Student: What is the target?

Tutor: A gamma-butyrobetaine hydroxylase-like N-terminal domain-containing protein from Betaproteobacteria, possibly just one domain of it. The site covers two strand segments, nearby loops and a helix tryptophan.

Student: The target sequence is: MSNEPIPIEIRQLAASRELEINWSDGLVSRFKDAALRRACRCTTCRQLTARHEDIPCPEDIRILSIVPVGSYAMQIGFDDGHDRGIFPWSYLRQLECEA
The starting antibody Fv is: VH: QVQLPESGPRLVKPSETLSLTCSVSGESISKRGGWSTWIRQHPGKGLEWIGNIYSGGNTNYSPSLKTRLTISIDTSKNQFYLRLNSATAADTAVYYCARDINENEDDIILRLTLSVWGQGTTVTVSS VL: DIVMTQSPLSLPVTPGEPASISCRSSQSHLDSDGPTSVDWYLQKPGQSPQLLIYLVSKRASGVPDRFSGSGSGTYFTLKISRVEAEDVGVYYCMQHLLTLATFGQGTKVEIK

Predicted complex (target, then binder):
């Protein structure tokens, strides 16, 4: 059985526009909302990335919603109306390591 | 101050549907990141987590009750509901509603911690 | 399904002495830590449960510092450094993942 870390608490911190994740292995990740917006892998964002185009991201972008998807991911909605992005826990861990 | 009174019929006949309402005051249940939870406690026994609902309608149910259970929400009334079909005497319990209260109303918190509880309401399933 | 097993189930205490309650989650594999968050609740006689400890070790607002939580993986502990008469009741651990929660069976704490 995999022992991959999963979130035990996820907080969207409105004042700092950061998403904070407390992981089951004790790590605490903090991501700027804008960094997560640029990291979105929804169909639209994947098409832009495949064409080597920048994903539009206002500096003041905000996360408006967070919804669990199964046991493996969350769906994040942003205040620019982009709300189809799925963020698996493994992808978020990958982003943490690359930062 | 947030309060979560439970209400509904105290006596339910076997095979009928057990239906309860949690009326929330002191905060909006449509506030971002809020889970609304049902818990029960059988006579002389411990707590049993039943399930919850997010303000957008997403639900999670205890596997043991999932086939009989519906949890719903009406954000305009600031209420959420429990329906448990095909009631039996084994469903006799005190039923609690509970929520997590976010200290900063602008933040979103996704966790299942239960910081505020209702007073509980006893439901008896008997002929 | 996850089962939470508390020990002991009954804990008679003397005021002023320490007390310790453990909670263990079920596991299907030894190589899994079973990612979980554990909260602790106290149900005093005739009352609704109240939150004591969340995220394994964080005290809820208004909870005295004589209560502390610790643990990782599948094994978690609540400690009361000096028991007071008001601490009587049934203590529950609750394990939660992001979408499912399970209570332990409870530990009844009472004064000798």
């Amino acid at each position: 059985m995999s022992n991959e870390p999963i979130p035990i608490e996820i907080r969207q911190l409105a004042a700092s526009r950061e998403l904070e994740i407390n992981w089951s292995d004790g790590l605490v990740s903090r991501f700027k909302d804008a960094a997560l917006r640029r990291a979105c892998r929804c169909t639209t964002c994947r098409q832009l990335t495949a064409r080597h185009e920048d994903i539009p991201c206002p500096e003041d972008i905000r996360i408006l919603s967070i919804v669990p998807v199964g046991s493996y991911a969350m769906q994040i909605g942003f205040d620019d109306g982009h709300d189809r992005g799925i963020f698996p826990w493994s992808y978020l861990r990958q982003l943490e390591c690359e930062a | 101050q947030v309060q979560l009174p439970e209400s509904g019929p105290r006596l339910v006949k076997p095979s009928e549907t057990l239906s309860l309402t949690c009326s929330v005051s002191g905060e909006s249940i449509s506030k971002r990141g809020g889970w609304s939870t049902w818990i029960r406690q059988h006579p002389g026994k411990g707590l049993e987590w039943i399930g919850n609902i997010y303000s957008g309608g997403n639900t999670n149910y205890s596997p043991s009750l999932k086939t009989r259970l519906t949890i719903s929400i009406d954000t305009s009334k600031n209420q959420f509901y429990l329906r448990l079909n095909s009631a039996t005497a084994a469903d006799t319990a005190v039923y609690y509603c509970a929520r997590d209260i976010n200290e900063n109303e602008d933040d979103i918190i996704l966790r299942l911690t239960l910081s505020v509880w209702g007073q509980g309401t006893t439901v008896t399933v008997s002929s | 399904d996850i089962v939470m097993t508390q020990s002991p189930l009954s804990l008679p205490v003397t005021p002023g002495e320490p007390a310790s309650i453990s909670c263990r989650s079920s596991q299907s594999h030894l190589d899994s830590d079973g990612p979980t968050s554990v909260d602790w609740y106290l149900q005093k006689p005739g009352q609704s449960p109240q939150l004591l400890i969340y995220l394994v070790s964080k005290r809820a607002s208004g909870v005295p510092d004589r209560f502390s939580g610790s643990g990782s993986g599948t094994y978690f502990t609540l400690k009361i450094s000096r028991v007071e008469a008001e601490d009587v009741g049934v203590y529950y651990c609750m394990q939660h993942l992001l979408t499912l929660a399970t209570f332990g069976q409870g530990t009844k704490v009472e004064i000798k």

Tutor: Every structure and outcome here comes from a model's prediction, not from an experiment. Numbering runs sequentially along each chain, with no antibody scheme. Binder residues are marked heavy-chain or light-chain, and unmarked ones are the target's. Each trial is compared with the baseline, the best design up to that point.

Student: If heavy-chain D107->N were adopted, would it be worth keeping for binding?

Tutor: No, predicted binding declines sharply. This CDR-H3 aspartate lies against Q12 and L13 and hydrogen-bonds to the A14 backbone. With asparagine those contacts go and the binder shifts. Heavy-chain N107 takes over the backbone bond to Q12 from heavy-chain I108, suggesting that the loop slips along the strand.

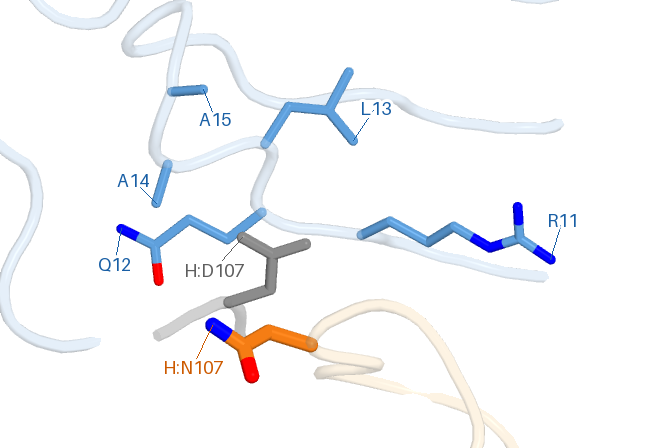
Heavy-chain D107->N beside target R11 to A15, with the old side chain gray, the new one orange and target residues blue. The close-ups each come from a single predicted structure, whose polar contacts are dashed; the text follows the consensus of the predictions, so the two can differ.

Student: How does heavy-chain I108->V + light-chain D31->Y affect the thermodynamic favourability of binding?

Tutor: It is predicted to fall steeply, and the complex cannot be placed reliably. Heavy-chain I108 pairs backbones with Q12 and rests against Q12 and L64, while light-chain D31 in CDR-L1 has no lasting contact. The shorter valine may cover less surface, but either mutation could be responsible.

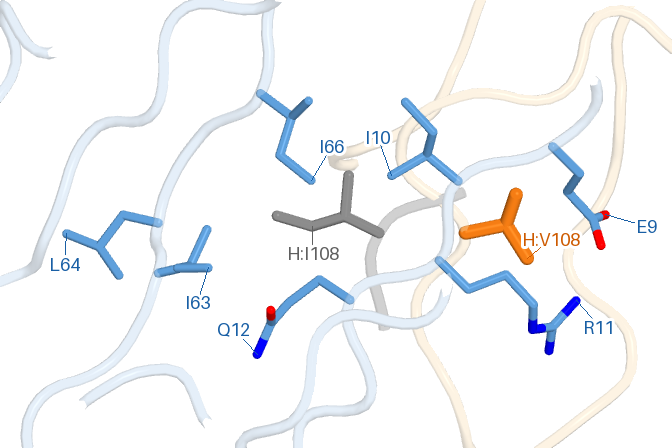
Heavy-chain I108->V laid onto the earlier pose, near target R11, Q12 and L64.

Student: Does heavy-chain L110->F gain or lose affinity compared with the baseline?

Tutor: It loses a great deal of predicted affinity, leaving no trustworthy pose. The CDR-H3 leucine pairs backbones with I10 and nestles against I10 and P68. Phenylalanine is also hydrophobic, so its larger, rigid ring probably fits this space poorly.

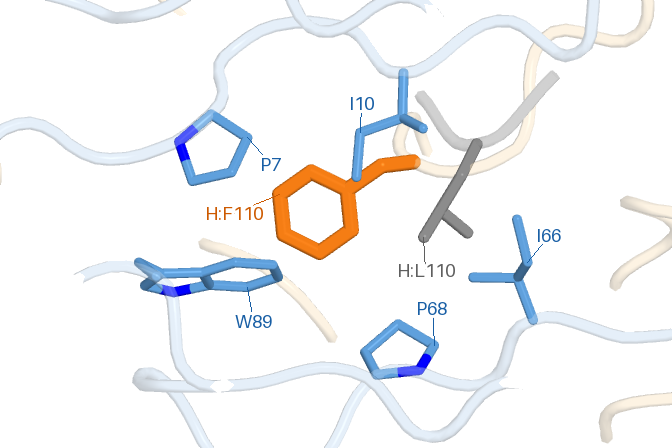
Heavy-chain L110->F among target I10, I66, P68 and W89.

Student: Tell me whether heavy-chain R111->K gains or loses affinity.

Tutor: It loses heavily in the prediction, and its placement is uncertain. This CDR-H3 arginine lies along E9 and forms a salt bridge with it, despite the like charge of R11 nearby. Lysine keeps the charge, so arginine's reach or broad guanidinium group may matter.

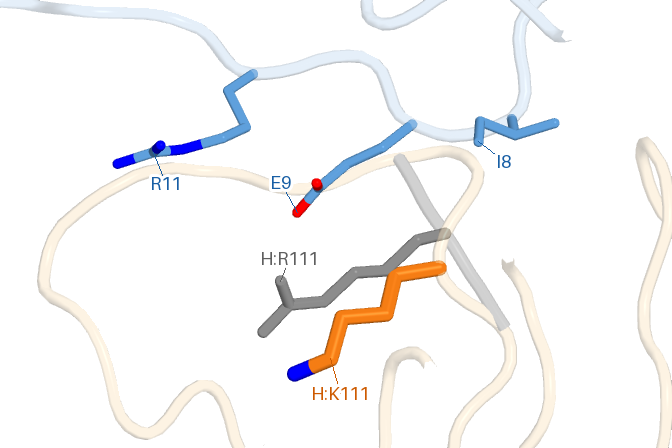
Heavy-chain R111->K beside target I8, E9 and R11.

Student: Would heavy-chain D107->V be worth keeping?

Tutor: No, modelled binding is far weaker. Valine's side chain cannot hydrogen-bond to A14, and the binder moves again. Heavy-chain V107 now pairs with the Q12 backbone, heavy-chain D106 forms a salt bridge with R11, and heavy-chain L110 leaves P68. The new contacts apparently cannot replace the original alignment.

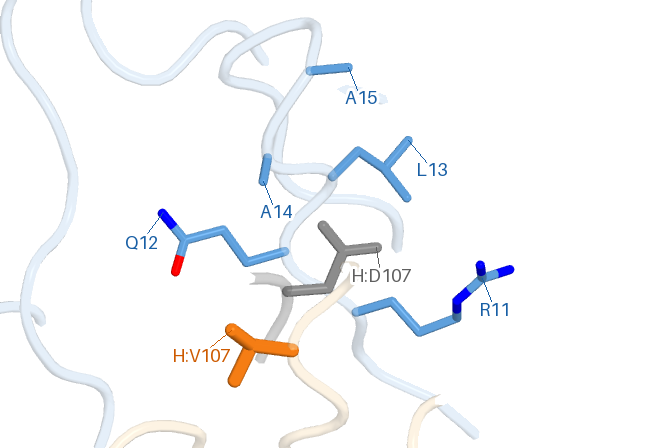
Heavy-chain D107->V beside target R11 to A15.

Student: How is the favourability of binding affected by light-chain H29->W?

Tutor: It is predicted to stay about the same, so the baseline stands. Neither side chain at this CDR-L1 position touches the target consistently. Elsewhere, light-chain L97 settles against I6 and heavy-chain R32 approaches the like-charged R62, with little net effect.

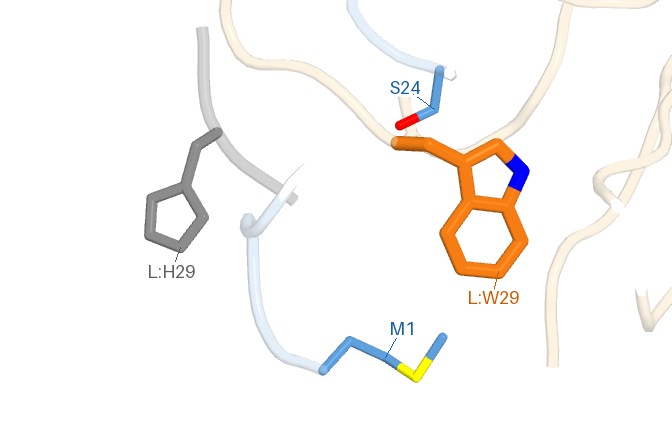
Light-chain H29->W with target M1 and S24, the old binder laid onto the new pose.

Student: Against the baseline, does heavy-chain I108->T + light-chain T36->D gain or lose affinity?

Tutor: It loses much of its predicted affinity, and no dependable pose emerges. Threonine puts a smaller, polar group where isoleucine meets Q12 and L64. Aspartate adds charge at a CDR-L1 position without regular target contact. Their effects cannot be separated.

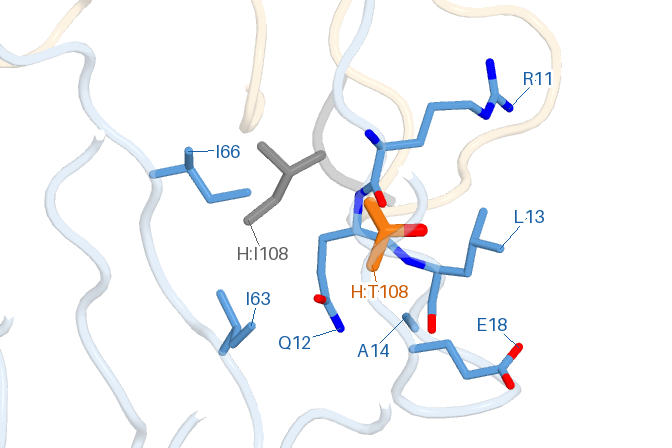
Heavy-chain I108->T laid onto the earlier pose, near target Q12, I63 and I66.

Student: Does light-chain L98->A gain or lose affinity?

Tutor: The prediction is a large loss, with the binding arrangement unresolved. This CDR-L3 leucine sits against P68 and W89. Alanine's methyl group is probably too short to cover that hydrophobic patch.

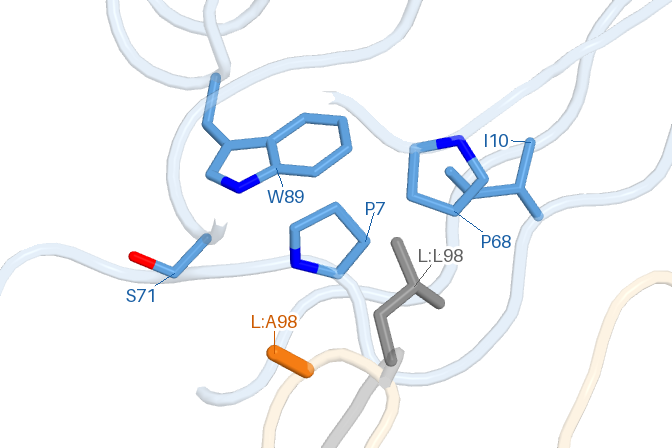
Light-chain L98->A laid onto the earlier pose, near target P68 and W89.

Student: If heavy-chain L110->R + light-chain S32->A were adopted, would that help binding?

Tutor: No, computed binding declines severely, and the model cannot settle on a pose. Arginine brings charge to the leucine's nonpolar spot between I10 and P68. That seems the likelier cause, since light-chain S32 in CDR-L1 makes no consistent contact, though the pair leaves it unproven.

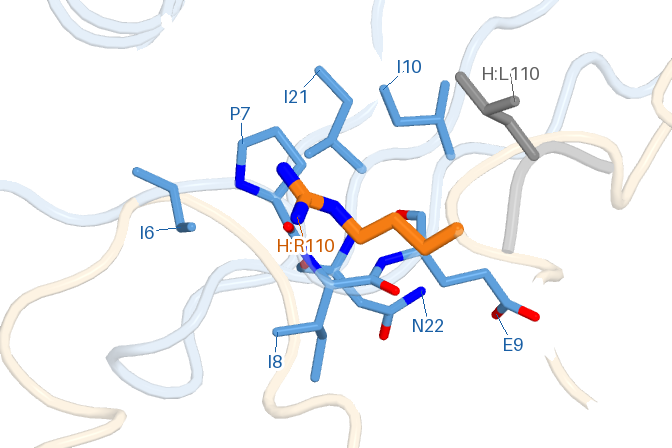
Heavy-chain L110->R laid onto the earlier pose, near target I8, E9 and I10.

Student: What does light-chain L97->S do to the favourability of binding?

Tutor: It goes up in the prediction, and this variant becomes the baseline. Leucine and serine both only graze I6, but the CDR-L3 neighbour, light-chain L98, gains contact with P7 and I8. The smaller residue may let the loop settle closer.

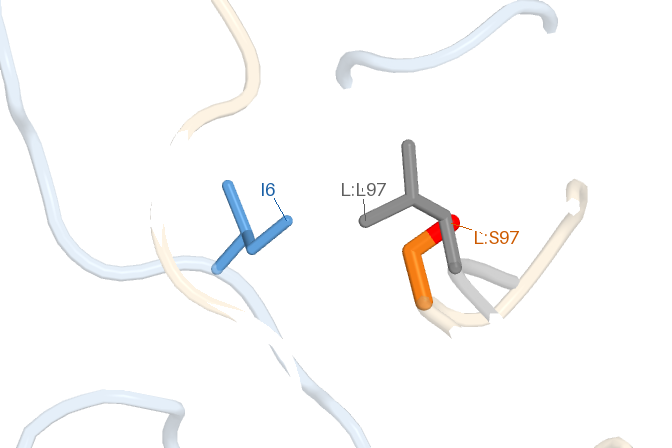
Light-chain L97->S beside target I6.

Student: Does heavy-chain Y54->V + heavy-chain L110->R gain or lose affinity relative to this baseline?

Tutor: Predicted affinity drops greatly, with no credible pose. The CDR-H2 tyrosine hydrogen-bonds to the I66 backbone and lies against I66 and V67. Valine lacks both its hydroxyl and its reach. Arginine again replaces the leucine, which now rests on I66 and P68. Either mutation could do the damage.

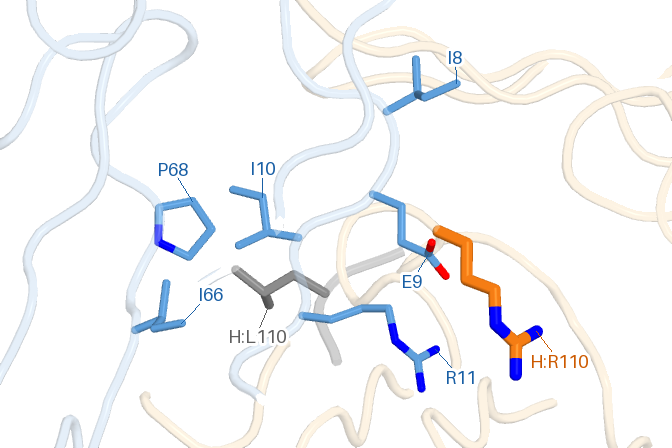
Heavy-chain L110->R laid onto the earlier pose, near target I10, I66 and P68.

Student: Tell me whether heavy-chain D107->V gains or loses affinity on this baseline.

Tutor: It again loses a lot of predicted affinity. The aspartate's contacts with Q12, L13 and A14 disappear, and valine ends up against E9 and R11. This supports the idea that aspartate keeps the loop aligned.

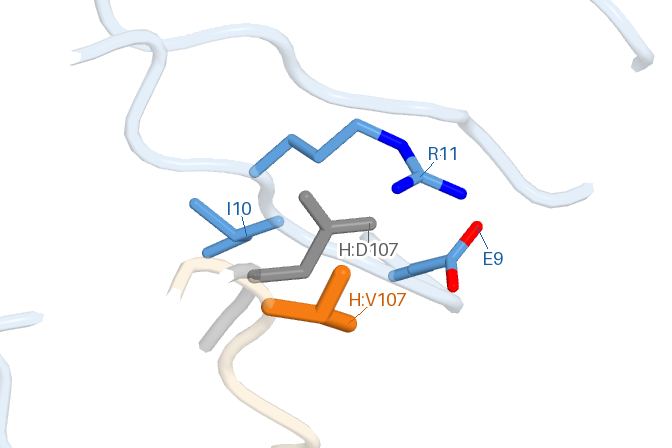
Heavy-chain D107->V near target E9, I10 and R11, the old binder laid onto the new pose.

Student: Would heavy-chain R111->E be worth adopting?

Tutor: No, binding is predicted to decline. Glutamate still touches E9, but like charges now face each other in place of the salt bridge. Charge is unlikely to be the whole story, because lysine cost more on the earlier baseline, which the contacts don't explain.

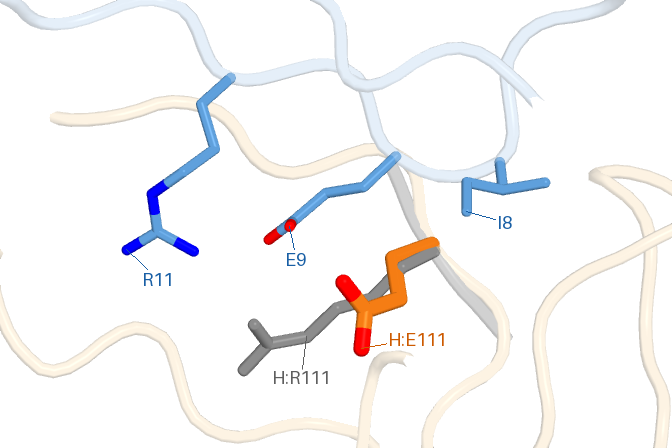
Heavy-chain R111->E beside target I8, E9 and R11.

Student: How does the favourability of binding respond to heavy-chain W35->G?

Tutor: Modelled favourability rises, making this the baseline. The CDR-H1 tryptophan leans on P68, whereas glycine makes no stable contact. Heavy-chain I108 regains L64, but heavy-chain Y54 loses V67 and its hydrogen bond to I66. Removing bulk might ease the fit, though the contacts alone don't account for the gain.

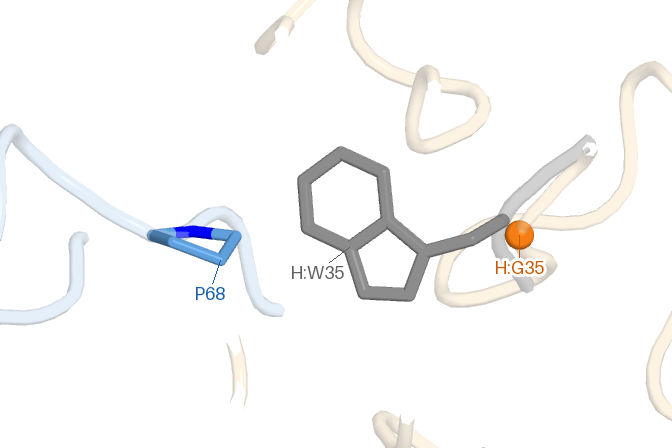
Heavy-chain W35->G beside target P68.

Student: Compared with that, does heavy-chain R32->N + heavy-chain D107->E gain or lose affinity?

Tutor: It loses predicted affinity. In CDR-H1, arginine only brushes L64 and S65, and asparagine loses even that. Glutamate keeps L13 and forms a salt bridge with R11, but gives up Q12 and the A14 hydrogen bond. Its extra length may be the problem, although neither mutation is tested alone.

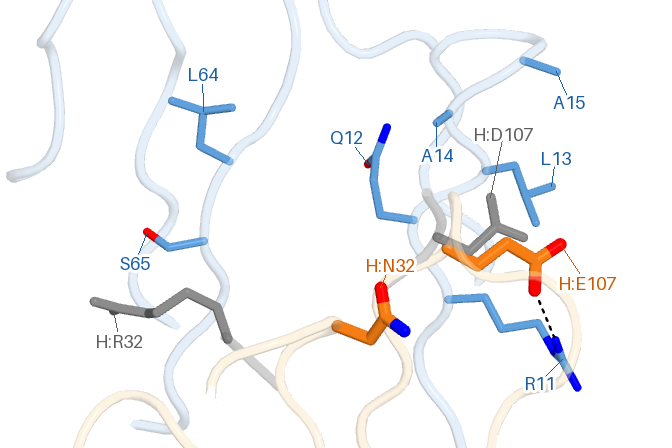
Heavy-chain R32->N + heavy-chain D107->E, with target R11 to A15, L64 and S65.

Student: Does light-chain D33->S + light-chain T99->L gain or lose affinity?

Tutor: It gains predicted affinity, and both mutations enter the baseline. In CDR-L1, aspartate's faint contact with N3 disappears. In CDR-L3, threonine only skims G70, while the longer leucine rests against S71. Light-chain S97 also closes on I6, and heavy-chain I108 loses L64. Better CDR-L3 packing is a plausible reason, but neither mutation can take sole credit.

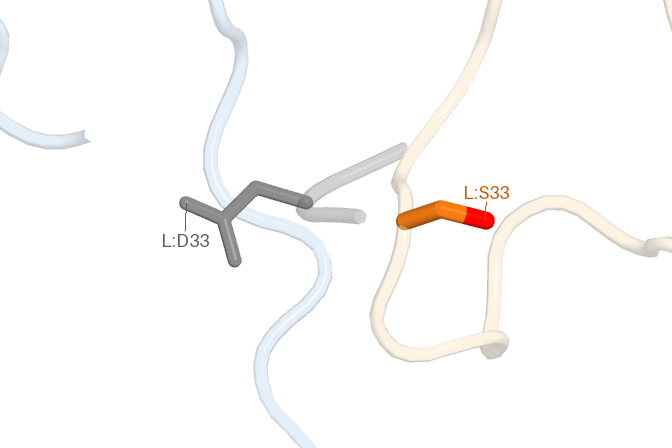
Light-chain D33->S with the old binder laid onto the new pose and no target residue close enough to draw.

Student: If heavy-chain N58->G were adopted, would it be worth keeping?

Tutor: Not especially; predicted binding barely changes, and the baseline stays. This CDR-H2 asparagine touches P68 and hydrogen-bonds to its backbone, while glycine merely grazes V67. Heavy-chain I108 recovers L64, which may compensate, or the hydrogen bond may contribute little.

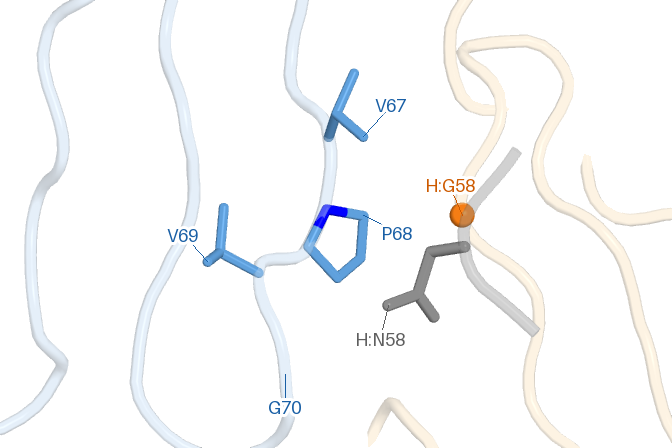
Heavy-chain N58->G beside target V67 to G70.

Student: How is the favourability of binding affected by heavy-chain I108->Y?

Tutor: It goes down in the prediction, so isoleucine stays. Tyrosine preserves the backbone bond to Q12 but trades packing against that residue for L64, S65 and I66, adding a hydrogen bond to the I66 backbone. The loss despite these gains has no clear explanation, though the Q12 packing may matter more.

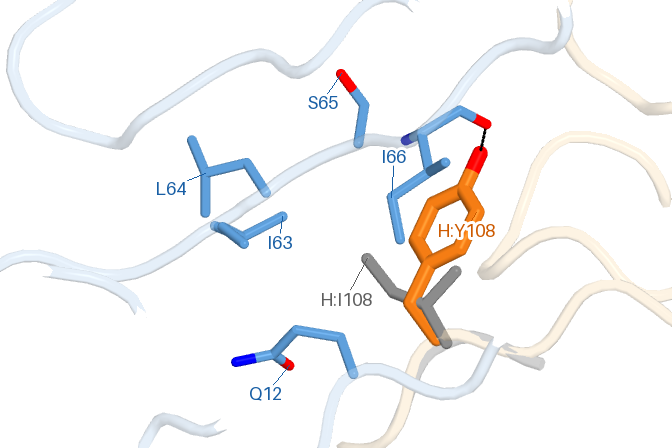
Heavy-chain I108->Y among target Q12, L64, S65 and I66.

Student: Which design is best overall?

Tutor: The one carrying light-chain L97->S + heavy-chain W35->G + light-chain D33->S + light-chain T99->L. It is predicted to bind far better than the start, with a confidently modelled interface.
Its sequence is: VH: QVQLPESGPRLVKPSETLSLTCSVSGESISKRGGGSTWIRQHPGKGLEWIGNIYSGGNTNYSPSLKTRLTISIDTSKNQFYLRLNSATAADTAVYYCARDINENEDDIILRLTLSVWGQGTTVTVSS VL: DIVMTQSPLSLPVTPGEPASISCRSSQSHLDSSGPTSVDWYLQKPGQSPQLLIYLVSKRASGVPDRFSGSGSGTYFTLKISRVEAEDVGVYYCMQHSLLLATFGQGTKVEIK

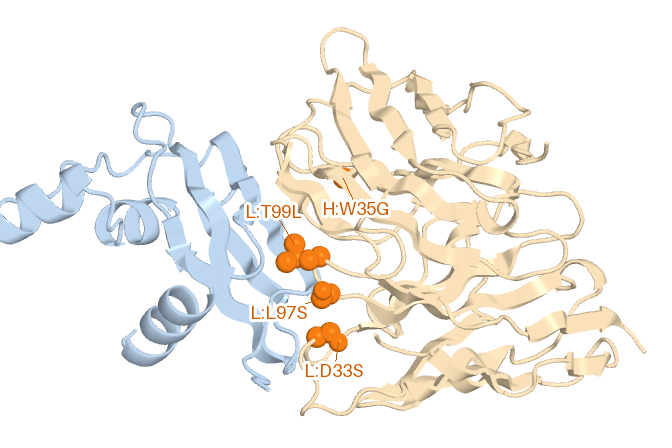
The whole final complex, with the target pale blue, the binder pale orange and side chains that differ from the start as orange spheres.

Student: What does this target want from a binder?

Tutor: The predictions favor a CDR-H3 running along the E9 to L13 strand, with heavy-chain I108 and L110 pairing backbones with Q12 and I10. They favor aspartate at heavy-chain 107, reaching the A14 backbone and, in the final design, R11, and arginine at heavy-chain 111 facing E9. Heavy-chain 108 and 110 suit medium-sized aliphatic side chains, with the leucine against I66 and P68.

In CDR-L3, they favor leucine at light-chain 98, finally against P7, I10 and W89, and a small serine at light-chain 97. Leucine at light-chain 99 and serine at light-chain 33 are supported only as a pair. Glycine is preferred to tryptophan at heavy-chain 35.

The predictions argue against aromatic rings at heavy-chain 108 or 110, shrinking light-chain L98, and even conservative swaps at heavy-chain 107 or 111. Extra contacts alone do not guarantee better predicted binding.